A binder for this site has to grip a surface where greasy side chains lie among acidic ones, along a strand and its neighboring helices and loops. Covering the first can be rewarding, while burying the second without a polar partner is costly. The target is the SseB protein C-terminal domain-containing protein from Arenimonas oryziterrae, and the binder is a nanobody. All structures and outcomes here are model predictions, and experiments could show different effects on binding.

Target sequence: MSAEWEQLDRTAKSAMTAVLKKYRDVQCAYLLKRFDEGGVSHFTLSIVFDGEANSEAINAAISAFAGVAPPEKELEVLLLTPDLQRKVIAQAKAEPFYVRD

Starting nanobody: QVQLVESGGGSVQAGGSLRLSCAASGSTSTLRLLGWFRQAPGKEREGVAALSTRLGTIYYANSVKGRFTVSLDNAKNTVYLQMNSLKPEDTALYYCAASPWSTEENDRPSNYMYWGQGTQVTVSA

In silico complex, binder last:
Amino acid sequence: MSAEWEQLDRTAKSAMTAVLKKYRDVQCAYLLKRFDEGGVSHFTLSIVFDGEANSEAINAAISAFAGVAPPEKELEVLLLTPDLQRKVIAQAKAEPFYVRD
Amino acid sequence: QVQLVESGGGSVQAGGSLRLSCAASGSTSTLRLLGWFRQAPGKEREGVAALSTRLGTIYYANSVKGRFTVSLDNAKNTVYLQMNSLKPEDTALYYCAASPWSTEENDRPSNYMYWGQGTQVTVSA
Repeated sequence: MSAEWEQLDRTAKSAMTAVLKKYRDVQCAYLLKRFDEGGVSHFTLSIVFDGEANSEAINAAISAFAGVAPPEKELEVLLLTPDLQRKVIAQAKAEPFYVRD
Repeated sequence: QVQLVESGGGSVQAGGSLRLSCAASGSTSTLRLLGWFRQAPGKEREGVAALSTRLGTIYYANSVKGRFTVSLDNAKNTVYLQMNSLKPEDTALYYCAASPWSTEENDRPSNYMYWGQGTQVTVSA
């Protein structure tokens, strides 16, 4: 894994936190990473809402990521149900980069 | 962003078939969730069929399973709904919908960001 992806991970988490905290219906968010066969990093923003999805919050996070990422780097977004959130935590041993409050 | 335009609606007798098309334009490479919804007068909008392209999941309402098929032509940025063995209860305004995010709950209208204006399907007895 290259230092470039680690720097992007840190800056993206910071940028997205700054916008997500403005939306009270976002409970928490994860930034998941995988590497393809060529070693290229792929990022997934996984979001938990208190109810129905809020497209304004999602779009704000996508824009924040795009503001710090190279133009070719896309952000995947996955909305988490309680069941999927439990799987993400167990499988990836993931910790959220953002928690409300 | 994304514009969705439905076509292929019309009137047909029970037992007939129709194929709805939904042409997507704009930032279509970002789309991850594509679906068809319908709304009959006096009823709530309901999910009919949907694709989650990254999760690889397909949804069909129980009332349409075996009769309707949703498919995607990536080259044309067009999603289709093939409707066979149509019944009068399929009469509704059919909407194409899309989102740039993934979810396992692809049957819920609230998970869709972009919507077409709808195309009417009328099935006579």

Numbering runs sequentially along each chain and follows no antibody scheme. At the start, the nanobody's CDR3 lies along the target strand carrying V77, L78 and L79, while arginines from CDR1 and CDR2 pair with target E76. Mutations always refer to the nanobody and are made on the current lead, initially the starting design.

## Design 1: E104K

With E104K in CDR3, the modelled interface deteriorates. The glutamate packs against target L84, whereas the lysine variant has no reliable pose. The charge reversal may be unwelcome near target K87, but that is an inference.

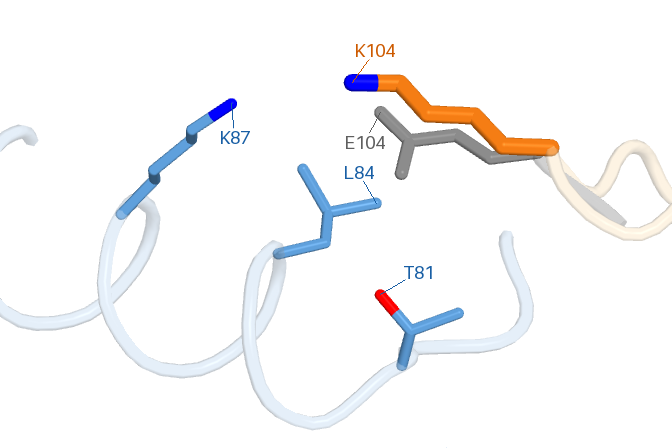
E104K is laid onto the earlier pose near target T81, L84 and K87, with the old side chain gray, the new one orange and target residues blue. Each close-up shows one of several predicted models, with close polar atoms joined by dashes; the text goes by what most predictions agree on, which may be fewer bonds.

## Design 2: S102I

S102I scores below the current lead. This CDR3 serine makes backbone hydrogen bonds with target V77 and L79 and rests against L78. With isoleucine, the model cannot place the nanobody confidently, so a bulkier side chain may fit poorly beside the paired backbones.

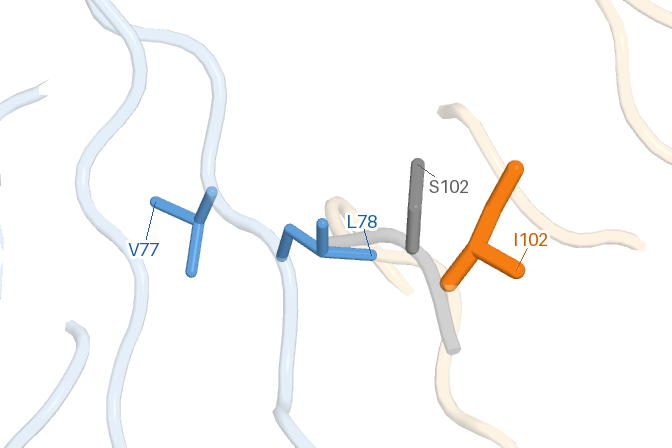
S102I is overlaid on the earlier pose beside target V77 and L78.

## Design 3: R54Y and W101L

The calculation disfavors R54Y with W101L. In CDR2, R54 forms a salt bridge with target E76; in CDR3, W101 lies against target S55, I58, V77 and L79. The mutations remove a charge and shrink a broad hydrophobic surface, and either could explain why no convincing pose remains.

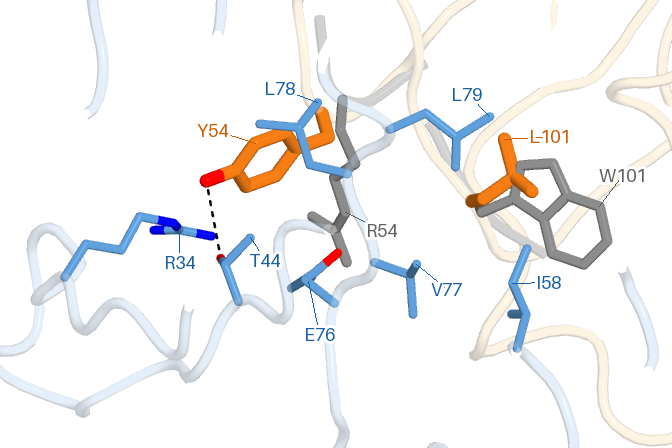
W101L and R54Y are shown with target residues including I58, E76, V77 and L79.

## Design 4: S29G, R54K and S102V

Together, S29G, R54K and S102V make the modelled interaction weaker. S29 in CDR1 has no stable target contact to lose. Lysine keeps the charge that R54 offers target E76, but with different geometry, and valine adds a branch beside the backbone pairing. The pose is uncertain and the effects cannot be separated.

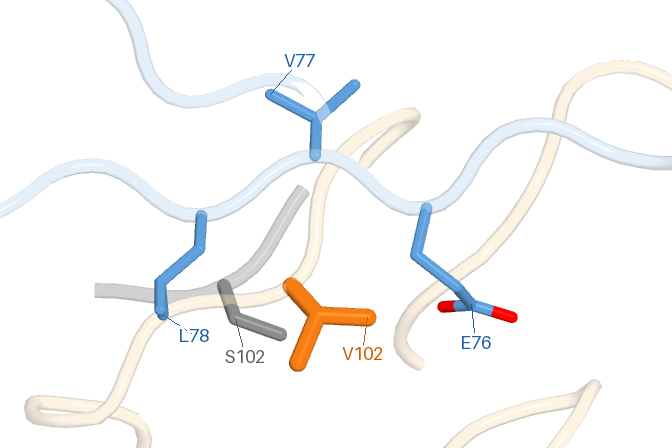
S102V appears with target E76, V77 and L78.

## Design 5: M113Q

The modelled interface improves with M113Q, which is carried forward. Both methionine and glutamine at this CDR3 position only graze target N59. An amide may suit this polar edge, though the contacts themselves do not explain the gain.

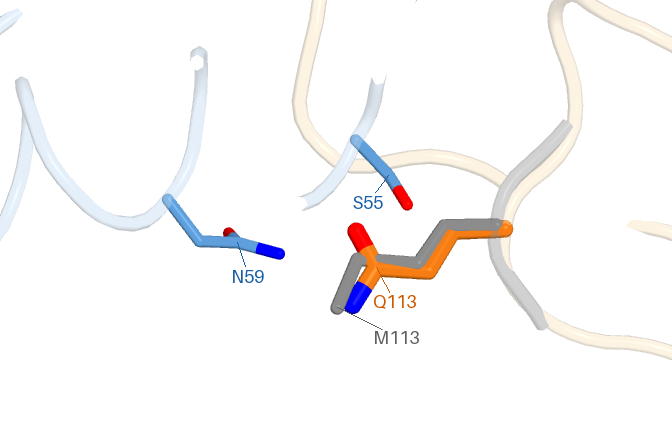
M113Q is shown near target S55 and N59.

## Design 6: R32H and E105Q

R32H with E105Q is computed to be unfavorable. In CDR1, R32 forms a salt bridge with target E76, while the shorter, mostly neutral histidine holds no lasting contact. Position 105 in CDR3 packs on target T81 either way. The lost bridge is the likelier cause, although neither mutation is tested alone.

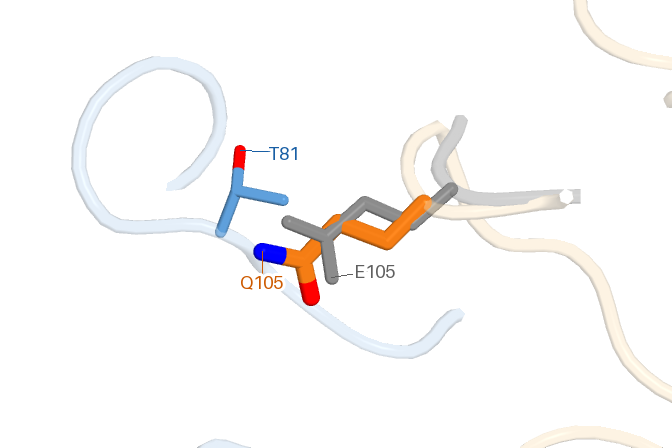
E105Q is drawn beside target T81.

## Design 7: N106L

N106L scores above the current lead and is kept. Neither side chain at this CDR3 position touches the target consistently, but nanobody R108 gains a salt bridge with target E52. The effect seems indirect, perhaps a change in how the loop settles.

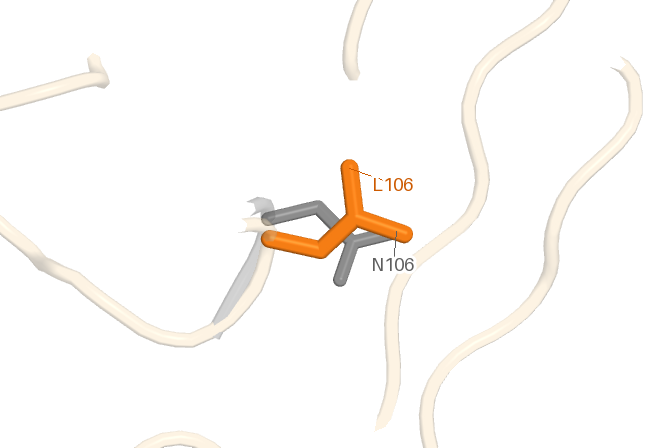
N106L is shown with no target residue close enough to draw.

## Design 8: I58T and S99A

With I58T in CDR2 and S99A in CDR3, the modelled interaction gets stronger, and both join the current lead. Neither position has a persistent target contact before or after. Better support for the loops is possible, but the contacts offer no explanation and neither mutation can take the credit alone.

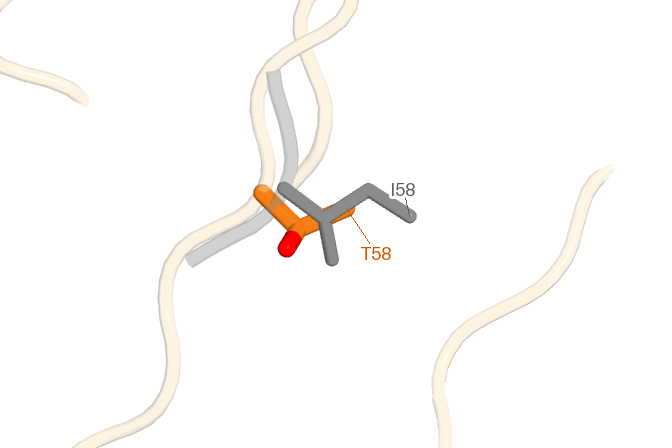
I58T is shown without any target residue in drawing range.

## Design 9: T30S and S110A

T30S with S110A scores about level with the current lead, and the pair is not adopted. Position 30 in CDR1 makes no regular target contact in either form. In CDR3, alanine gives up the hydrogen bond from S110 to target E52 but still packs there, suggesting that this bond is dispensable.

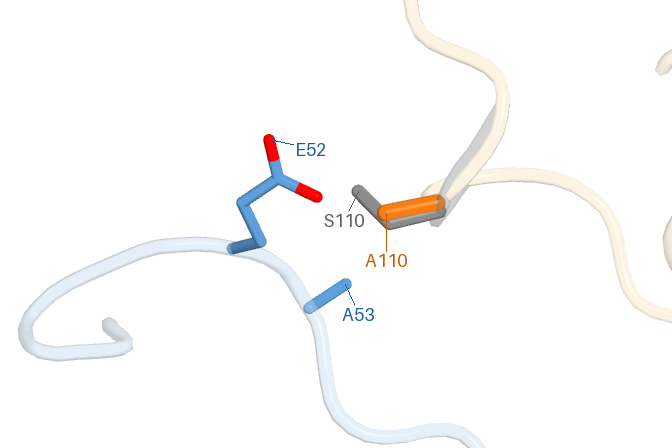
S110A appears next to target E52 and A53.

## Design 10: S102Y and E104L

The calculation strongly disfavors S102Y with E104L. In the current lead, S102 pairs with the target backbone, and E104 hydrogen-bonds to target T81 while packing on L84. The variant has no dependable pose. Tyrosine's bulk or leucine's lack of a polar tip could be responsible.

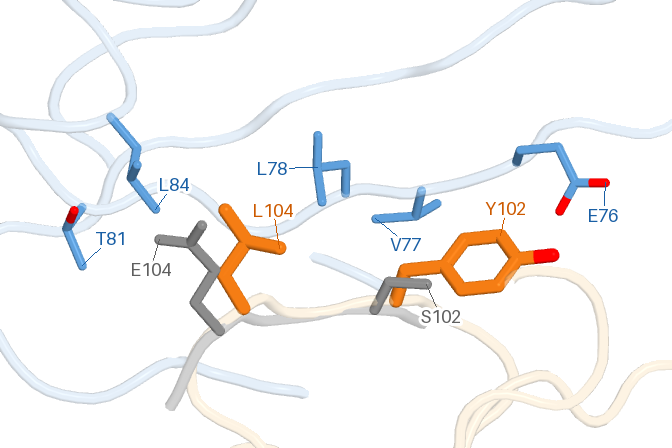
S102Y and E104L are shown with target E76, V77, L78, T81 and L84.

## Design 11: L34F, R108K and S110A

L34F, R108K and S110A are together computed to be favorable, and all are carried forward. Position 34 in CDR1 has no steady contact with the target as either residue. K108 loses the arginine's salt bridge to target E52, and A110 keeps only packing there, so these polar links appear optional. Phenylalanine might pack better within the nanobody, but the contacts leave the gain unexplained.

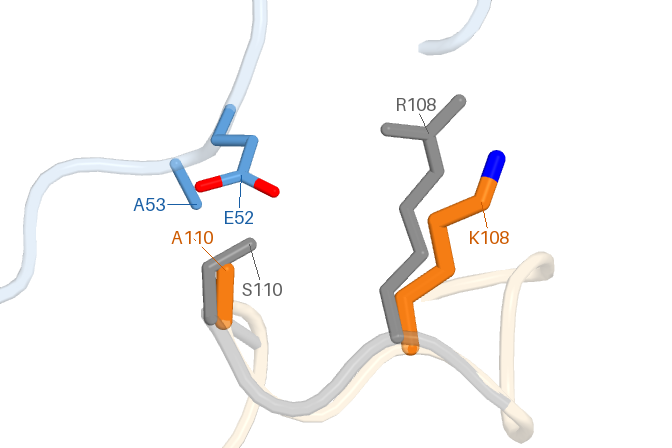
S110A and R108K are drawn with target E52 and A53.

## Design 12: E104N and Q113Y

The modelled interface deteriorates sharply with E104N and Q113Y. N104 keeps the packing on target L84 and hydrogen-bonds to T81, while Y113 packs on target S55 and N59, which is more than the glutamine's light touch. Meanwhile, L55 in the nanobody's CDR2 loses target L78. The new contacts may come at the price of a shifted fit.

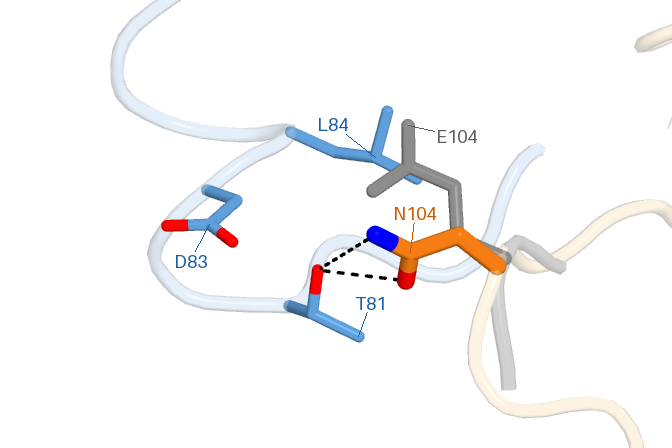
E104N is shown among target T81, D83 and L84.

## Design 13: W101I and E105Y

W101I with E105Y scores far below the current lead. W101 spans target helix residues S55 and I58 and strand residues V77 and L79, while E105 rests on target T81. No trustworthy pose survives. Isoleucine, like leucine, probably cannot cover what the indole ring does, although the tyrosine may also contribute.

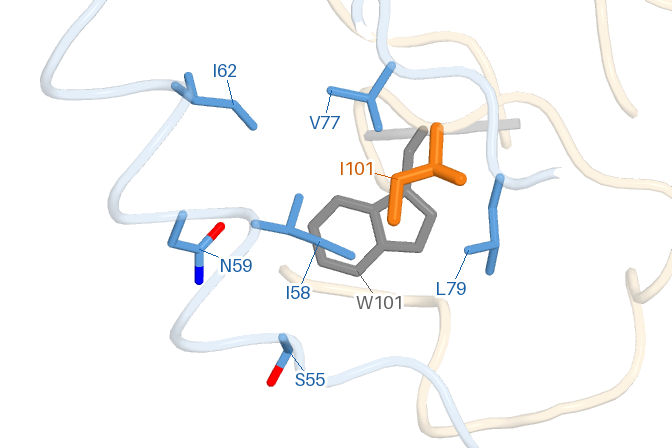
W101I is drawn with target residues including S55, I58, V77 and L79.

## Design 14: A99G

A99G makes the modelled interaction much weaker. Neither residue has a sustained target contact, and nanobody S102 even gains packing on target L78, so the contacts do not account for the drop. Glycine may leave the base of CDR3 more flexible than alanine or serine does.

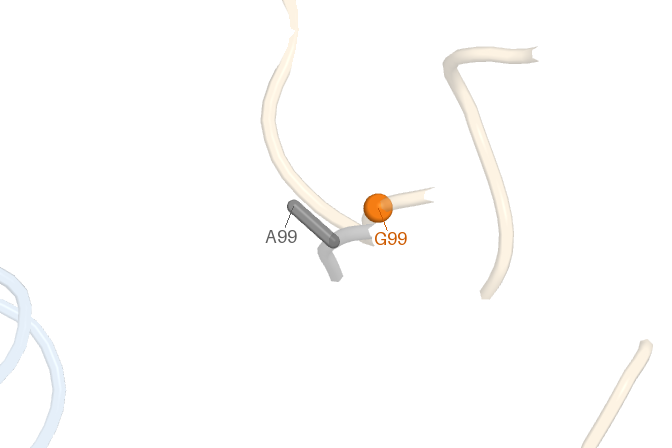
A99G is shown with no target residue near enough to include.

## Design 15: R54P, S102G and N111Y

R54P, S102G and N111Y are computed to be highly unfavorable as a set. R54 sits near the like-charged target R34, but packs on E76 and forms a salt bridge that proline cannot make. Glycine may loosen the backbone pairing at 102, and tyrosine enlarges N111, a CDR3 residue resting on target L79. With the pose unresolved, the cause stays open.

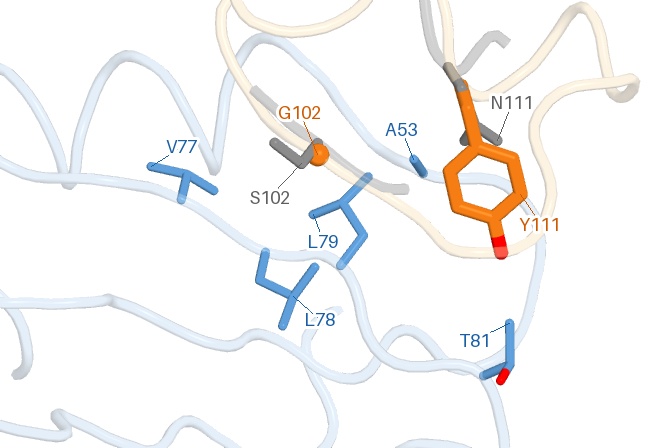
S102G and N111Y appear with target A53, V77, L78, L79 and T81.

## Design 16: R54N and N111L

R54N with N111L is heavily disfavored by the calculation. N54 is no longer a like charge beside target R34, but offers E76 only a hydrogen bond in place of a salt bridge and packing. L111 merely brushes target A53 and L79, where asparagine packed on L79. Either weakened contact could matter.

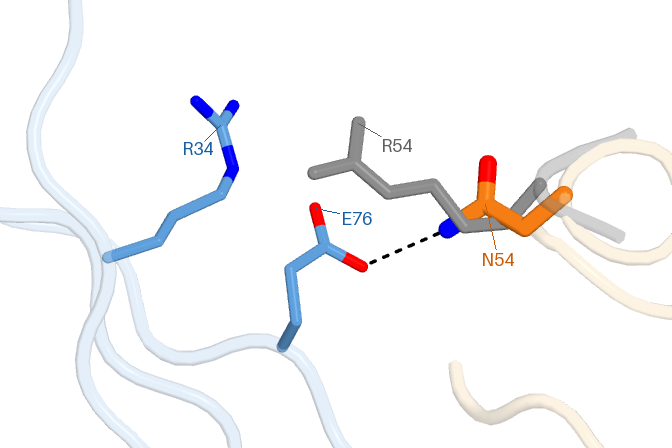
R54N is shown with target R34 and E76.

## Design 17: S102Y

On its own, S102Y scores far below the current lead. The backbone hydrogen bonds to target V77 and L79 persist, and the ring packs on E76 and L78. However, nanobody R32 loses its salt bridge to E76 and nanobody L55 loses L78. Tyrosine seems to displace the other loops from their partners.

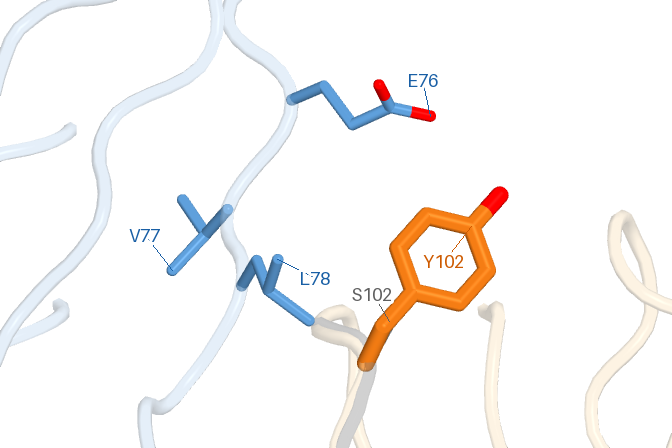
S102Y is drawn against target E76, V77 and L78.

## Design 18: S102L

The modelled interaction gets weaker with S102L. Leucine also keeps the backbone pairing and packs on target E76 and L78, and again nanobody R32 and L55 lose their contacts with those residues. The repeated pattern points to crowding, even without an aromatic ring.

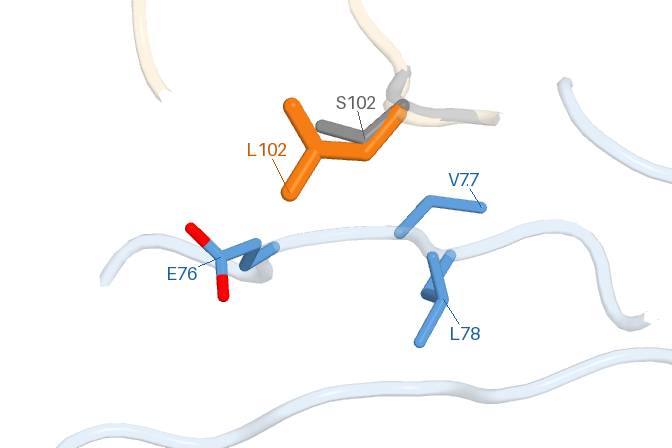
S102L sits beside target E76, V77 and L78.

## Design 19: S102T, E104G and N111G

With S102T, E104G and N111G, the modelled interface deteriorates greatly. Threonine adds a branch at the backbone pairing, and the glycines remove side chains that pack on target L84 and L79. The model finds no confident placement, and added loop flexibility may share the blame.

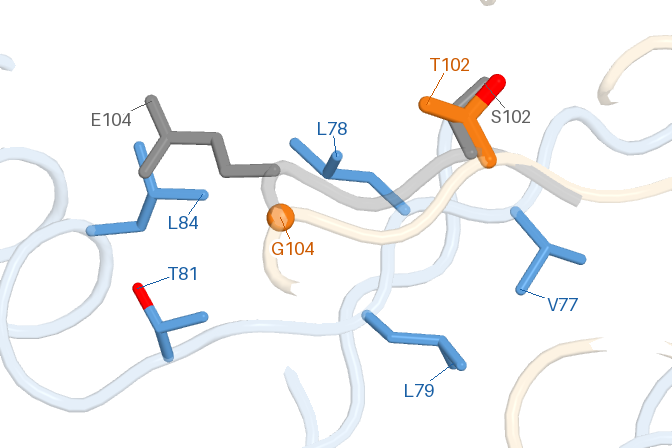
S102T and E104G are shown with target V77, L78, L79, T81 and L84.

## The resulting nanobody

The best design overall is design 11, which carries L34F, I58T, S99A, N106L, R108K, S110A and M113Q. It scores far above the start, and its interface is predicted with confidence.

Final sequence: QVQLVESGGGSVQAGGSLRLSCAASGSTSTLRLFGWFRQAPGKEREGVAALSTRLGTTYYANSVKGRFTVSLDNAKNTVYLQMNSLKPEDTALYYCAAAPWSTEELDKPANYQYWGQGTQVTVSA

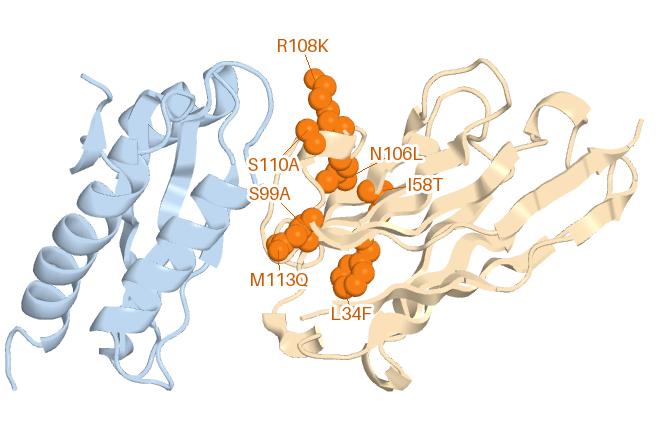
The final complex has the target in pale blue and the nanobody in pale orange, with side chains that differ from the start as orange spheres.

## What this target asks of a binder

The predictions favor a CDR3 that pairs its backbone with target V77 and L79 through a small serine at 102. Next to it, they favor the broad ring of W101 across target S55, I58, V77 and L79. Nanobody T103 and N111 also rest on target L79, while E104 and E105 cover target L84 and T81.

On the acidic side, the favored design keeps arginines at 32 and 54, with R32 pairing with target E74 and E76, and R54 with E76. Nanobody L55 supplies hydrophobic packing on target L78. At target E52, light packing from A110 appears sufficient. Support for R32, R54, W101, E105 and N111 comes from contacts and combined mutations, so their individual importance is less certain.

The calculations argue against bulk at 102, lysine at 104 and glycine at 99, and, more tentatively, against shrinking W101 or replacing the arginines that reach target E76. Predicted gains come from the rim and from positions with little direct contact, with the central contacts left in place.